# Reshaping an antibody against a TusA family sulfurtransferase

The surface covered by this antibody Fv consisted of two helices and neighbouring loops, with hydrophobic side chains lying beside charged ones. It belonged to a sulfurtransferase TusA family protein from Thiohalophilus sp. All structures and binding outcomes here were computed rather than measured.

Target sequence: MSDTNKVIDARDTFCPGPLMELITHMKQAEVGETLELLSTDEGSGNDVPEWVNKVGHELVSSEKIDGVWHIFIRKMK

Starting antibody: VH: EVQLQQSGPELVKPGASVKISCKASGYVSKSSIINWVKQSPEKSLEWIGEMMTFYEFSTYNQNFKAKATLTVDQSSSTAYMQLKSLTSEDSAVYYCARWGSYKRGGRKIPEIVWGTGTTVTVSS VL: DIQMTQSPASLSASVGATVTITCRTSENIIANFAWYQQRQGKSPQLLVYAADNLADGVPSRFSGSGSGTQYSLKINSLQSEDVARYYCQHLSIFYSTFGGGTQLEIK

Predicted starting complex, target first:
């Protein structure tokens, strides 16, 4: 089982804040690690998955629950 | 306070290339998005593209894919834009702009800082 | 690409007036929306981010509003130092579009 539950709390930030926090934490993560991004920015639901796919990481899941995006990303390289 | 210092004005002949620099002074975040913008003599603004500096990943406006090349030197915190095959239509002021954030009262606030601008004049 | 229609292209108003600049988008947007002021000979400066949040140091007489396809910048109690060109911008990680700009003058 991978060590999967590092949570990046970017709630109450605006574009590009949530993605910048994700990028910062991805630099420190190990390949195979799964990170959870929390965002209240509406654009995160589109922009984060698009970035993940373009850079070549895995989008594990993306859900909006009670106004908060919960986006799980696995570092692939 | 972060400032973006751009290289000085360029007077060039048609068909030439120019490379514009955009250097951050002071401390900048390790993750930055540098945008490039053209301002025509008629004052219209056009987004040229962006560079995600950590991944050296660039995305271009379709209209500029054949014109512009974005690069970055991470060790010097300097972004570059090369414009090639210049024509009089490329005469403009070119800006870089950094997307970042800072904290205030426990919140992260977007910070968008524009560079000093670089005037490119393509002589006929 | 998203088209941005900014109006009016120019306006002239007296000191103390209230003016409104409008941007319409060609499709519904959910990403960040910004307003900039550019004084003659200077770089643009951020006024409003995320449609209705005032940037640090911007006078409270400026305000932004809007959602979906229509956004506005309002200037109350217009001052002579507000002479500038104003731009709206749709901001996304992967693309950005500017409105055509509005030249504001004092009469």

Each round modified the best design so far, called the baseline. Antibody residues are labelled heavy or light, and all others belong to the target. Numbering runs sequentially along each chain.

## Round 1: heavy Ser101→Gly

The antibody bearing heavy Ser101→Gly was predicted to engage the target more tightly than the starting design, and became the baseline. Neither residue at this CDR-H3 position held a steady contact, while heavy Lys108 lost its salt bridge to Glu21 and heavy Pro110 left Phe14. The contacts did not explain the gain, though glycine may have relaxed the loop.

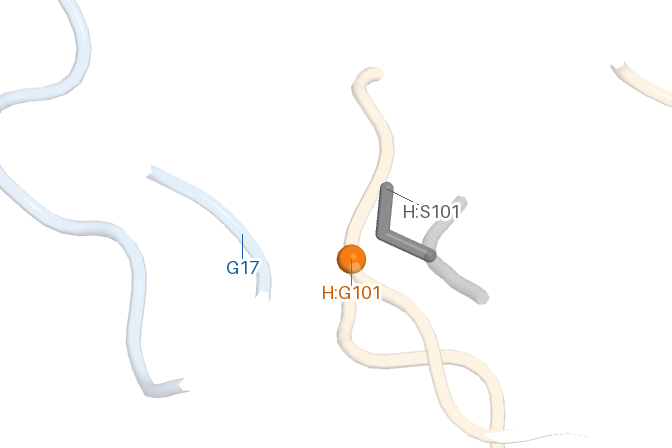
Heavy Ser101→Gly near Gly17, with the old side chain gray, the new orange and target residues blue. Throughout, dashed lines are the polar contacts of just the one model drawn; only those that persist from model to model count as bonds in the text.

## Round 2: heavy Phe57→Thr

Judged against the baseline, heavy Phe57→Thr conferred essentially no change in predicted binding and was not kept. In CDR-H2, the ring had rested on Lys54, whereas threonine only grazed Val55. A new hydrogen bond from heavy Thr59 to Lys54 may have compensated.

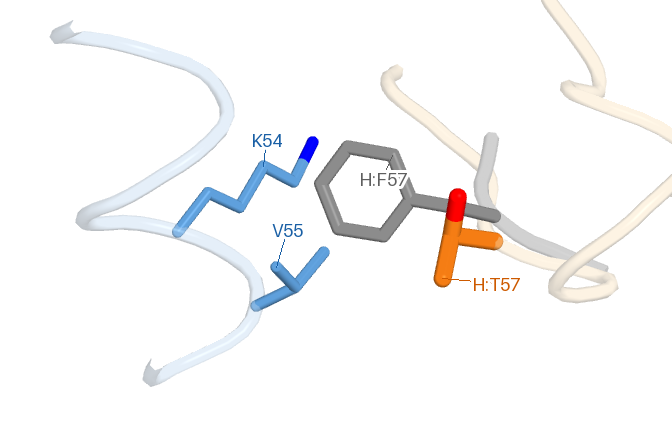
Heavy Phe57→Thr beside Lys54 and Val55.

## Round 3: heavy Tyr55→Asp and heavy Trp99→Leu

Heavy Tyr55→Asp with heavy Trp99→Leu gave better predicted binding, and both were kept. The CDR-H2 tyrosine had contacted Ile23, Trp51, Val55 and His57, while aspartate merely brushed Trp51 and Val55. In CDR-H3, tryptophan had covered Cys15 and Pro16, while leucine scarcely reached Pro16. Removing bulk perhaps let neighbours settle: heavy Ser31 met Met20, and light Ser92 hydrogen-bonded to Asp47.

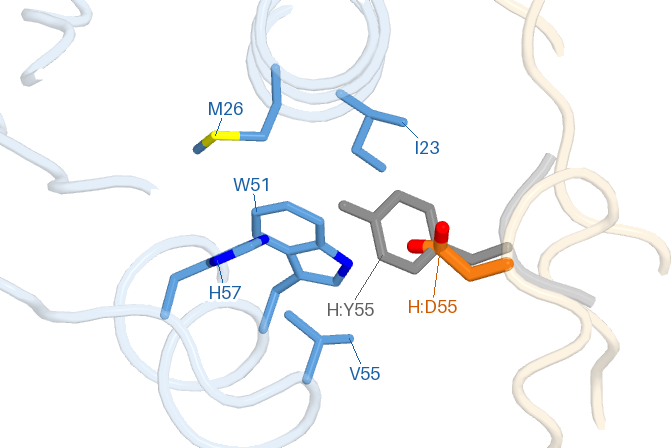
Heavy Tyr55→Asp with Ile23, Trp51, Val55 and His57.

## Round 4: light Ile93→Lys

With light Ile93→Lys, predicted binding came out far weaker than for the baseline. The CDR-L3 isoleucine had nestled among Cys15, Pro16, Leu19 and Asp47, and the lysine variant could not be placed reliably. Burying a charge in this largely nonpolar patch was probably costly, even beside an aspartate. Isoleucine stayed.

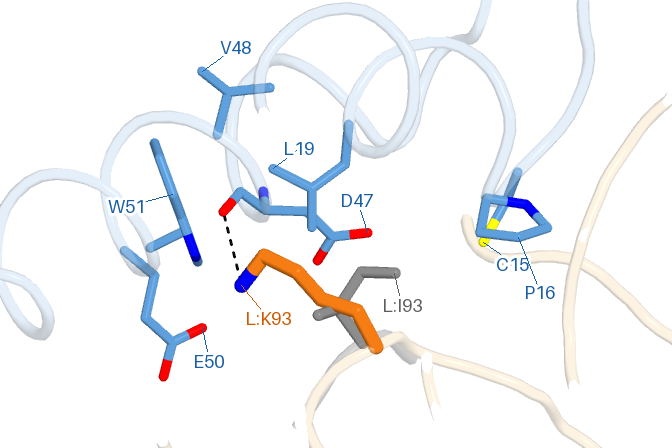
Light Ile93→Lys among Cys15, Pro16, Leu19 and Asp47.

## Round 5: heavy Gly100→Arg and heavy Lys108→Arg

The computed affinity of heavy Gly100→Arg with heavy Lys108→Arg came out behind the baseline, which stood. Both CDR-H3 arginines largely repeated existing contacts, the first skimming Pro16 and the second lying against Thr13. Contacts shifted elsewhere, and heavy Ser31 lost its hydrogen bond to Thr24, suggesting that the added bulk disturbed the fit.

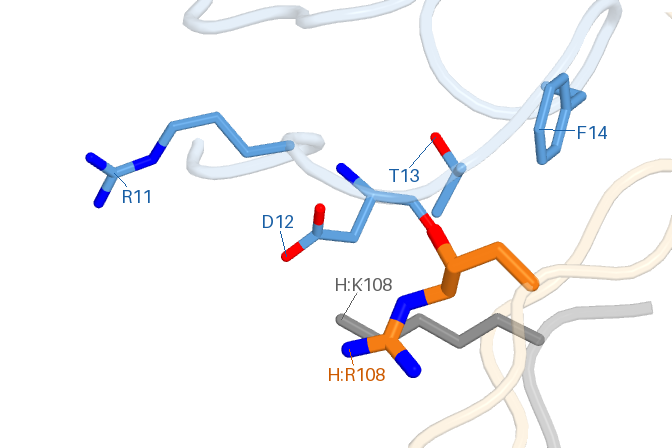
Heavy Lys108→Arg beside Asp12, Thr13 and Phe14.

## Round 6: heavy Tyr102→Ile and light Ile30→Val

The antibody bearing heavy Tyr102→Ile and light Ile30→Val was predicted to bind less tightly and was dropped. The tyrosine's contact with Thr13 vanished. In CDR-L1, valine exchanged contact with Glu42 for Asn46 and a backbone hydrogen bond to Gly43. Either substitution could have been responsible.

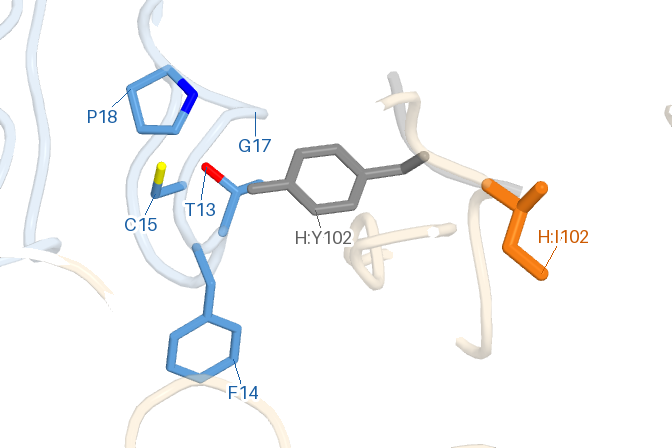
Heavy Tyr102→Ile near Thr13, Phe14 and Cys15.

## Round 7: heavy Phe54→Trp and heavy Tyr102→Asp

Heavy Phe54→Trp with heavy Tyr102→Asp conferred no clear change in modelled binding, so the baseline remained. The antibody shifted on the target, and the larger CDR-H2 ring kept Ile23 but traded Lys27 for Met20. Aspartate gave up the tyrosine's contact with Thr13, which was apparently dispensable or compensated for.

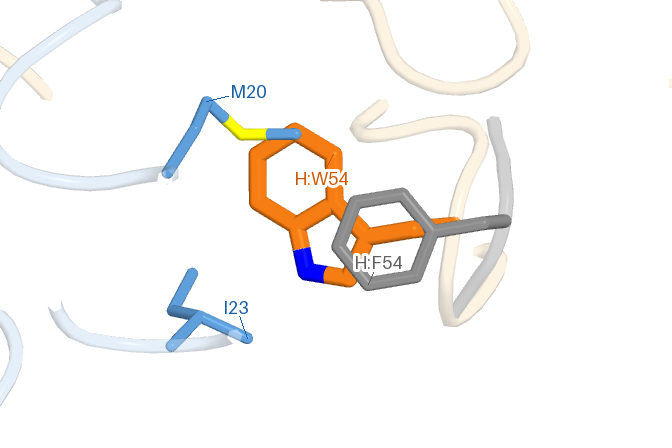
Heavy Phe54→Trp near Met20 and Ile23, with the old antibody laid onto the new pose.

## Round 8: heavy Phe57→Leu and heavy Ile109→Val

For heavy Phe57→Leu with heavy Ile109→Val, the prediction was better binding, and both entered the baseline. Leucine preserved the contact with Lys54, to which heavy Thr59 added a hydrogen bond. Having both interactions may have helped, since round 2 had only swapped one for the other. Heavy position 109 made no steady contact before or after, but an indirect contribution remained possible.

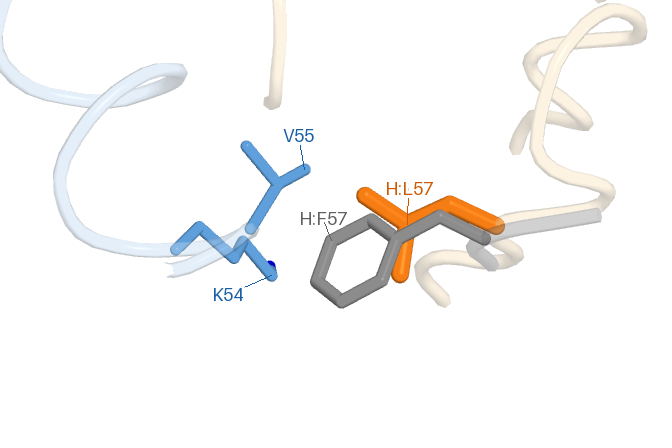
Heavy Phe57→Leu beside Lys54 and Val55.

## Round 9: heavy Gly100→Asp, heavy Gly101→Thr and light Phe94→Trp

With heavy Gly100→Asp, heavy Gly101→Thr and light Phe94→Trp, computed binding came out weaker, and none was kept. Tryptophan retained the phenylalanine's contacts with Glu50, Trp51 and Lys54 and added a hydrogen bond to the Asp47 backbone. Threonine reached Pro16, while aspartate hardly met the target. These gains were perhaps outweighed by lost glycine flexibility or by heavy Ile33 leaving Met20.

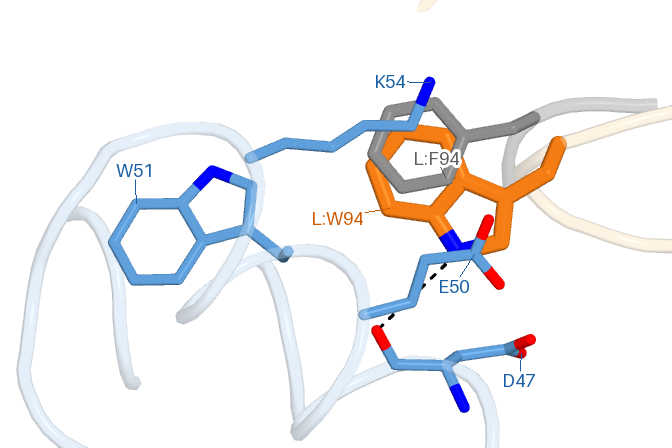
Light Phe94→Trp with Asp47, Glu50, Trp51 and Lys54.

## Round 10: heavy Gly100→Thr and heavy Tyr102→Leu

The predicted affinity of heavy Gly100→Thr with heavy Tyr102→Leu fell behind the baseline, and the pair was discarded. Threonine, like glycine, only brushed Pro16, and leucine lost the tyrosine's contacts with Thr13 and Glu21. That loss or a stiffer loop could have explained the decline.

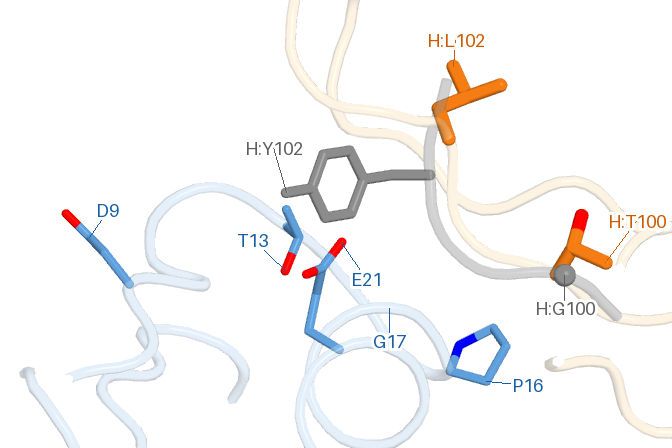
Heavy Tyr102→Leu and heavy Gly100→Thr near Thr13, Pro16 and Glu21.

## Round 11: heavy Ser31→Asp, heavy Phe54→Ile and heavy Pro110→Gln

The antibody bearing heavy Ser31→Asp, heavy Phe54→Ile and heavy Pro110→Gln was predicted to bind more tightly and became the baseline. In CDR-H1, aspartate leaned on Met20 where serine had hydrogen-bonded to Thr24. Isoleucine kept Ile23, added Met20 and hydrogen-bonded through its backbone to Lys27. Where proline had grazed Cys15, glutamine hydrogen-bonded to that backbone and lay against Phe14. Better coverage of both helix and loop plausibly helped, though no substitution was tested alone.

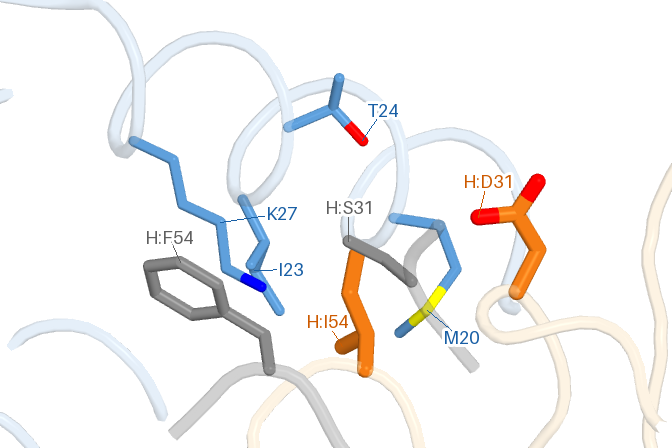
Heavy Phe54→Ile and heavy Ser31→Asp with Met20, Ile23, Thr24 and Lys27.

## Round 12: heavy Thr59→Leu, heavy Lys103→Gly and light Ile30→Tyr

Judged against the baseline, heavy Thr59→Leu, heavy Lys103→Gly and light Ile30→Tyr greatly diminished predicted binding and were rejected. Leucine made firmer contact with Lys54, but glycine removed a salt bridge to Asp12. Tyrosine stayed on Glu42 without the earlier backbone hydrogen bond to Asn46. These polar losses may have contributed.

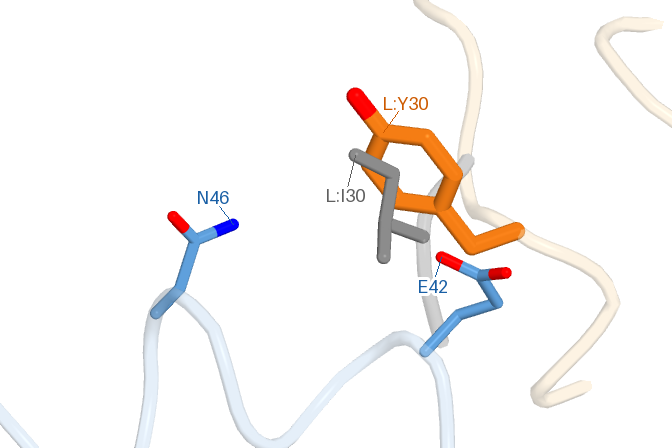
Light Ile30→Tyr near Glu42 and Asn46, with the old antibody laid onto the new pose.

## Round 13: heavy Met52→Leu and heavy Gln110→Arg

For heavy Met52→Leu with heavy Gln110→Arg, the prediction was worse binding, so neither was kept. Leucine settled on Met20, which methionine had only skimmed, and arginine reproduced glutamine's contacts with Phe14 and Cys15. The cost possibly arose in the light chain, which lost hydrogen bonds to Asp41, Asn46 and Asp47.

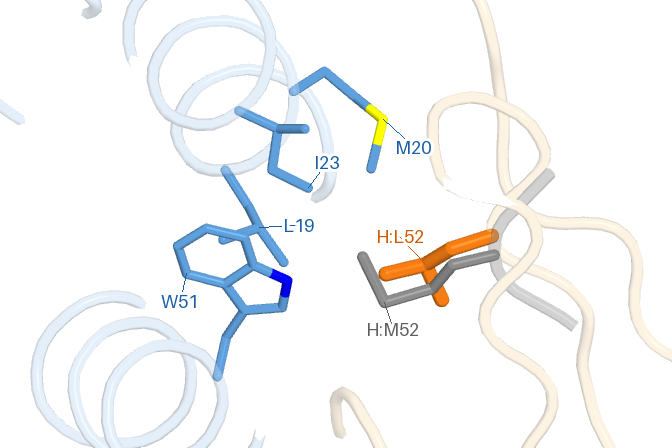
Heavy Met52→Leu among Leu19, Met20, Ile23 and Trp51.

## Round 14: heavy Leu99→Lys and light Ile93→Arg

With heavy Leu99→Lys and light Ile93→Arg, modelled binding came out far weaker, and the baseline stood. Lysine touched Cys15 instead of Pro16. Arginine held Asp47 but surrendered the isoleucine's contacts with Cys15, Pro16 and Leu19. As in round 4, positive charge seemed ill suited to this patch, although both substitutions could have mattered.

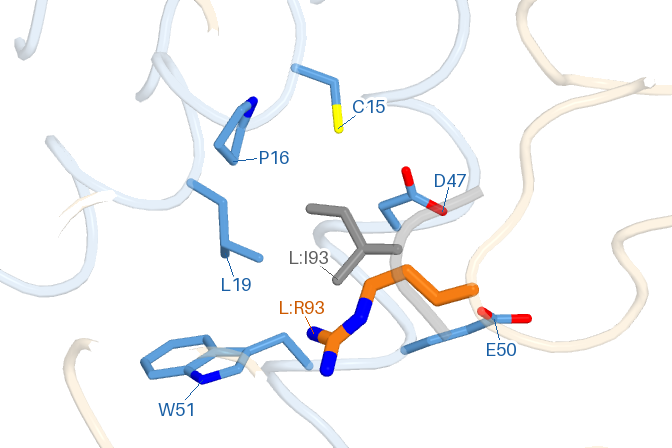
Light Ile93→Arg with Cys15, Pro16, Leu19 and Asp47.

## Round 15: heavy Lys108→Pro and heavy Gln110→Met

The predicted affinity of heavy Lys108→Pro with heavy Gln110→Met came out ahead, and both were kept. Proline still lay along Asp12, Thr13 and Phe14, without lysine's hydrogen bond to Thr40. Methionine kept Phe14 and replaced the hydrogen bond to Cys15 with packing. A more rigid, less polar CDR-H3 may have suited this target loop.

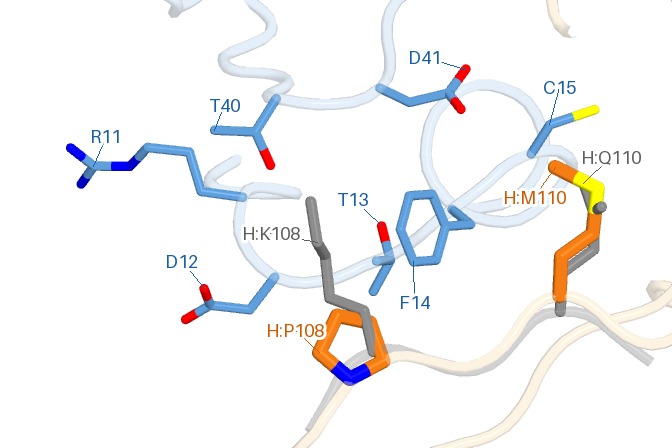
Heavy Lys108→Pro and heavy Gln110→Met with Asp12, Thr13, Phe14, Cys15 and Thr40.

## Round 16: heavy Gly100→Ala and light Ile93→Leu

The antibody bearing heavy Gly100→Ala and light Ile93→Leu was predicted to bind less tightly and was set aside. Alanine grazed Cys15 and Pro16 as glycine had, and leucine retained all of isoleucine's partners. Although heavy Leu99 lost Cys15, the contacts offered little explanation.

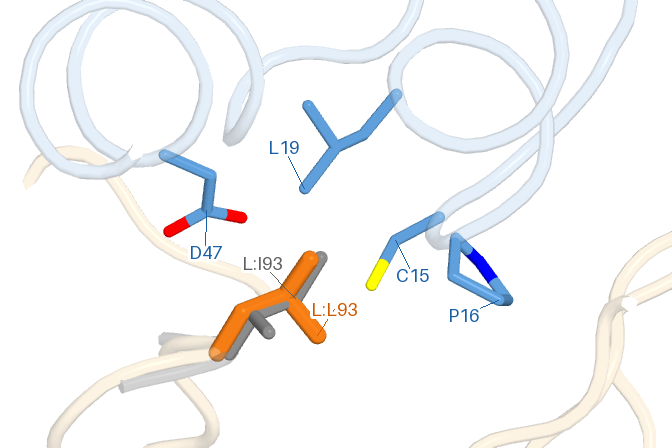
Light Ile93→Leu among Cys15, Pro16, Leu19 and Asp47.

## Round 17: heavy Ile33→Leu and light Tyr49→Thr

Judged against the baseline, heavy Ile33→Leu with light Tyr49→Thr conferred much poorer predicted binding and was dropped. Leucine preserved the CDR-H1 contacts with Pro16 and Met20, but threonine lost the framework tyrosine's contact with Phe14. Uncovering that aromatic ring seemed the likelier cause, though it was not tested separately.

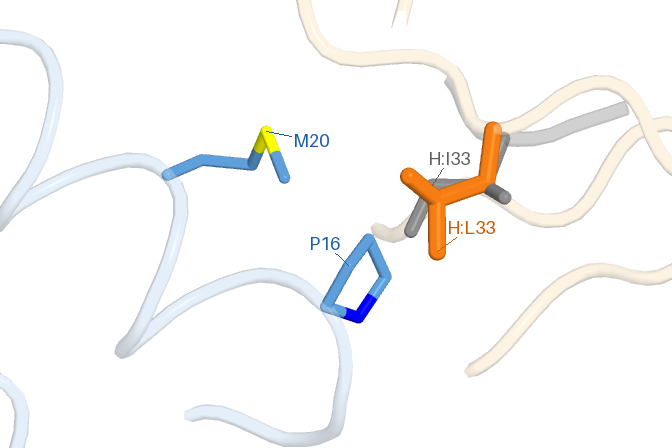
Heavy Ile33→Leu beside Pro16 and Met20.

## The resulting design

The best design came from round 15 and included the substitutions of rounds 1, 3, 8 and 11. It was predicted to bind far better than the start, with a confidently modelled interface.

Final antibody: VH: EVQLQQSGPELVKPGASVKISCKASGYVSKDSIINWVKQSPEKSLEWIGEMMTIDELSTYNQNFKAKATLTVDQSSSTAYMQLKSLTSEDSAVYYCARLGGYKRGGRPVMEIVWGTGTTVTVSS VL: DIQMTQSPASLSASVGATVTITCRTSENIIANFAWYQQRQGKSPQLLVYAADNLADGVPSRFSGSGSGTQYSLKINSLQSEDVARYYCQHLSIFYSTFGGGTQLEIK

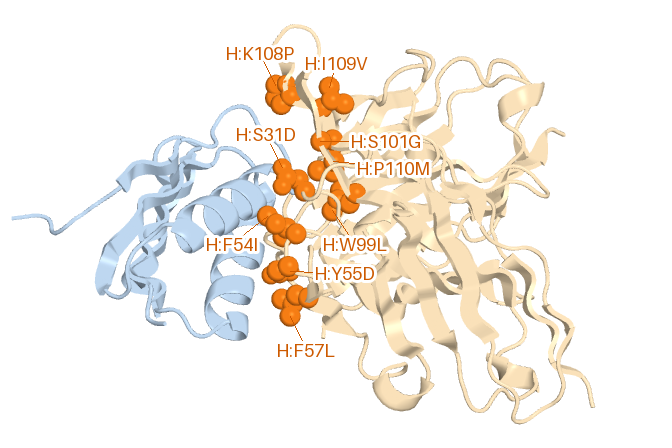
The final complex, with the target pale blue, the antibody pale orange and side chains differing from the start as orange spheres.

## What the target wanted

The predictions favored nonpolar coverage of the target's loop and adjoining helix. Light Ile93 and heavy Leu99 met Cys15 and Pro16, while heavy Ile33, heavy Met52 and heavy Ile54 gathered around Met20. Phe14 lay against aromatic light Tyr49, small light Ala50, heavy Pro108 and heavy Met110. Around the other helix, the ring of light Phe94 covered Trp51 and Lys54, and polar light Asn32 and light Ser92 hydrogen-bonded to Asp41 and Asn46.

The predictions also favored glycine at heavy position 101 and probably at 100, where every replacement fared worse, though always alongside other substitutions. The clearest thing to avoid was positive charge at light position 93. More tentatively, they argued against shrinking light Tyr49, replacing heavy Lys103 or resizing light Ile30.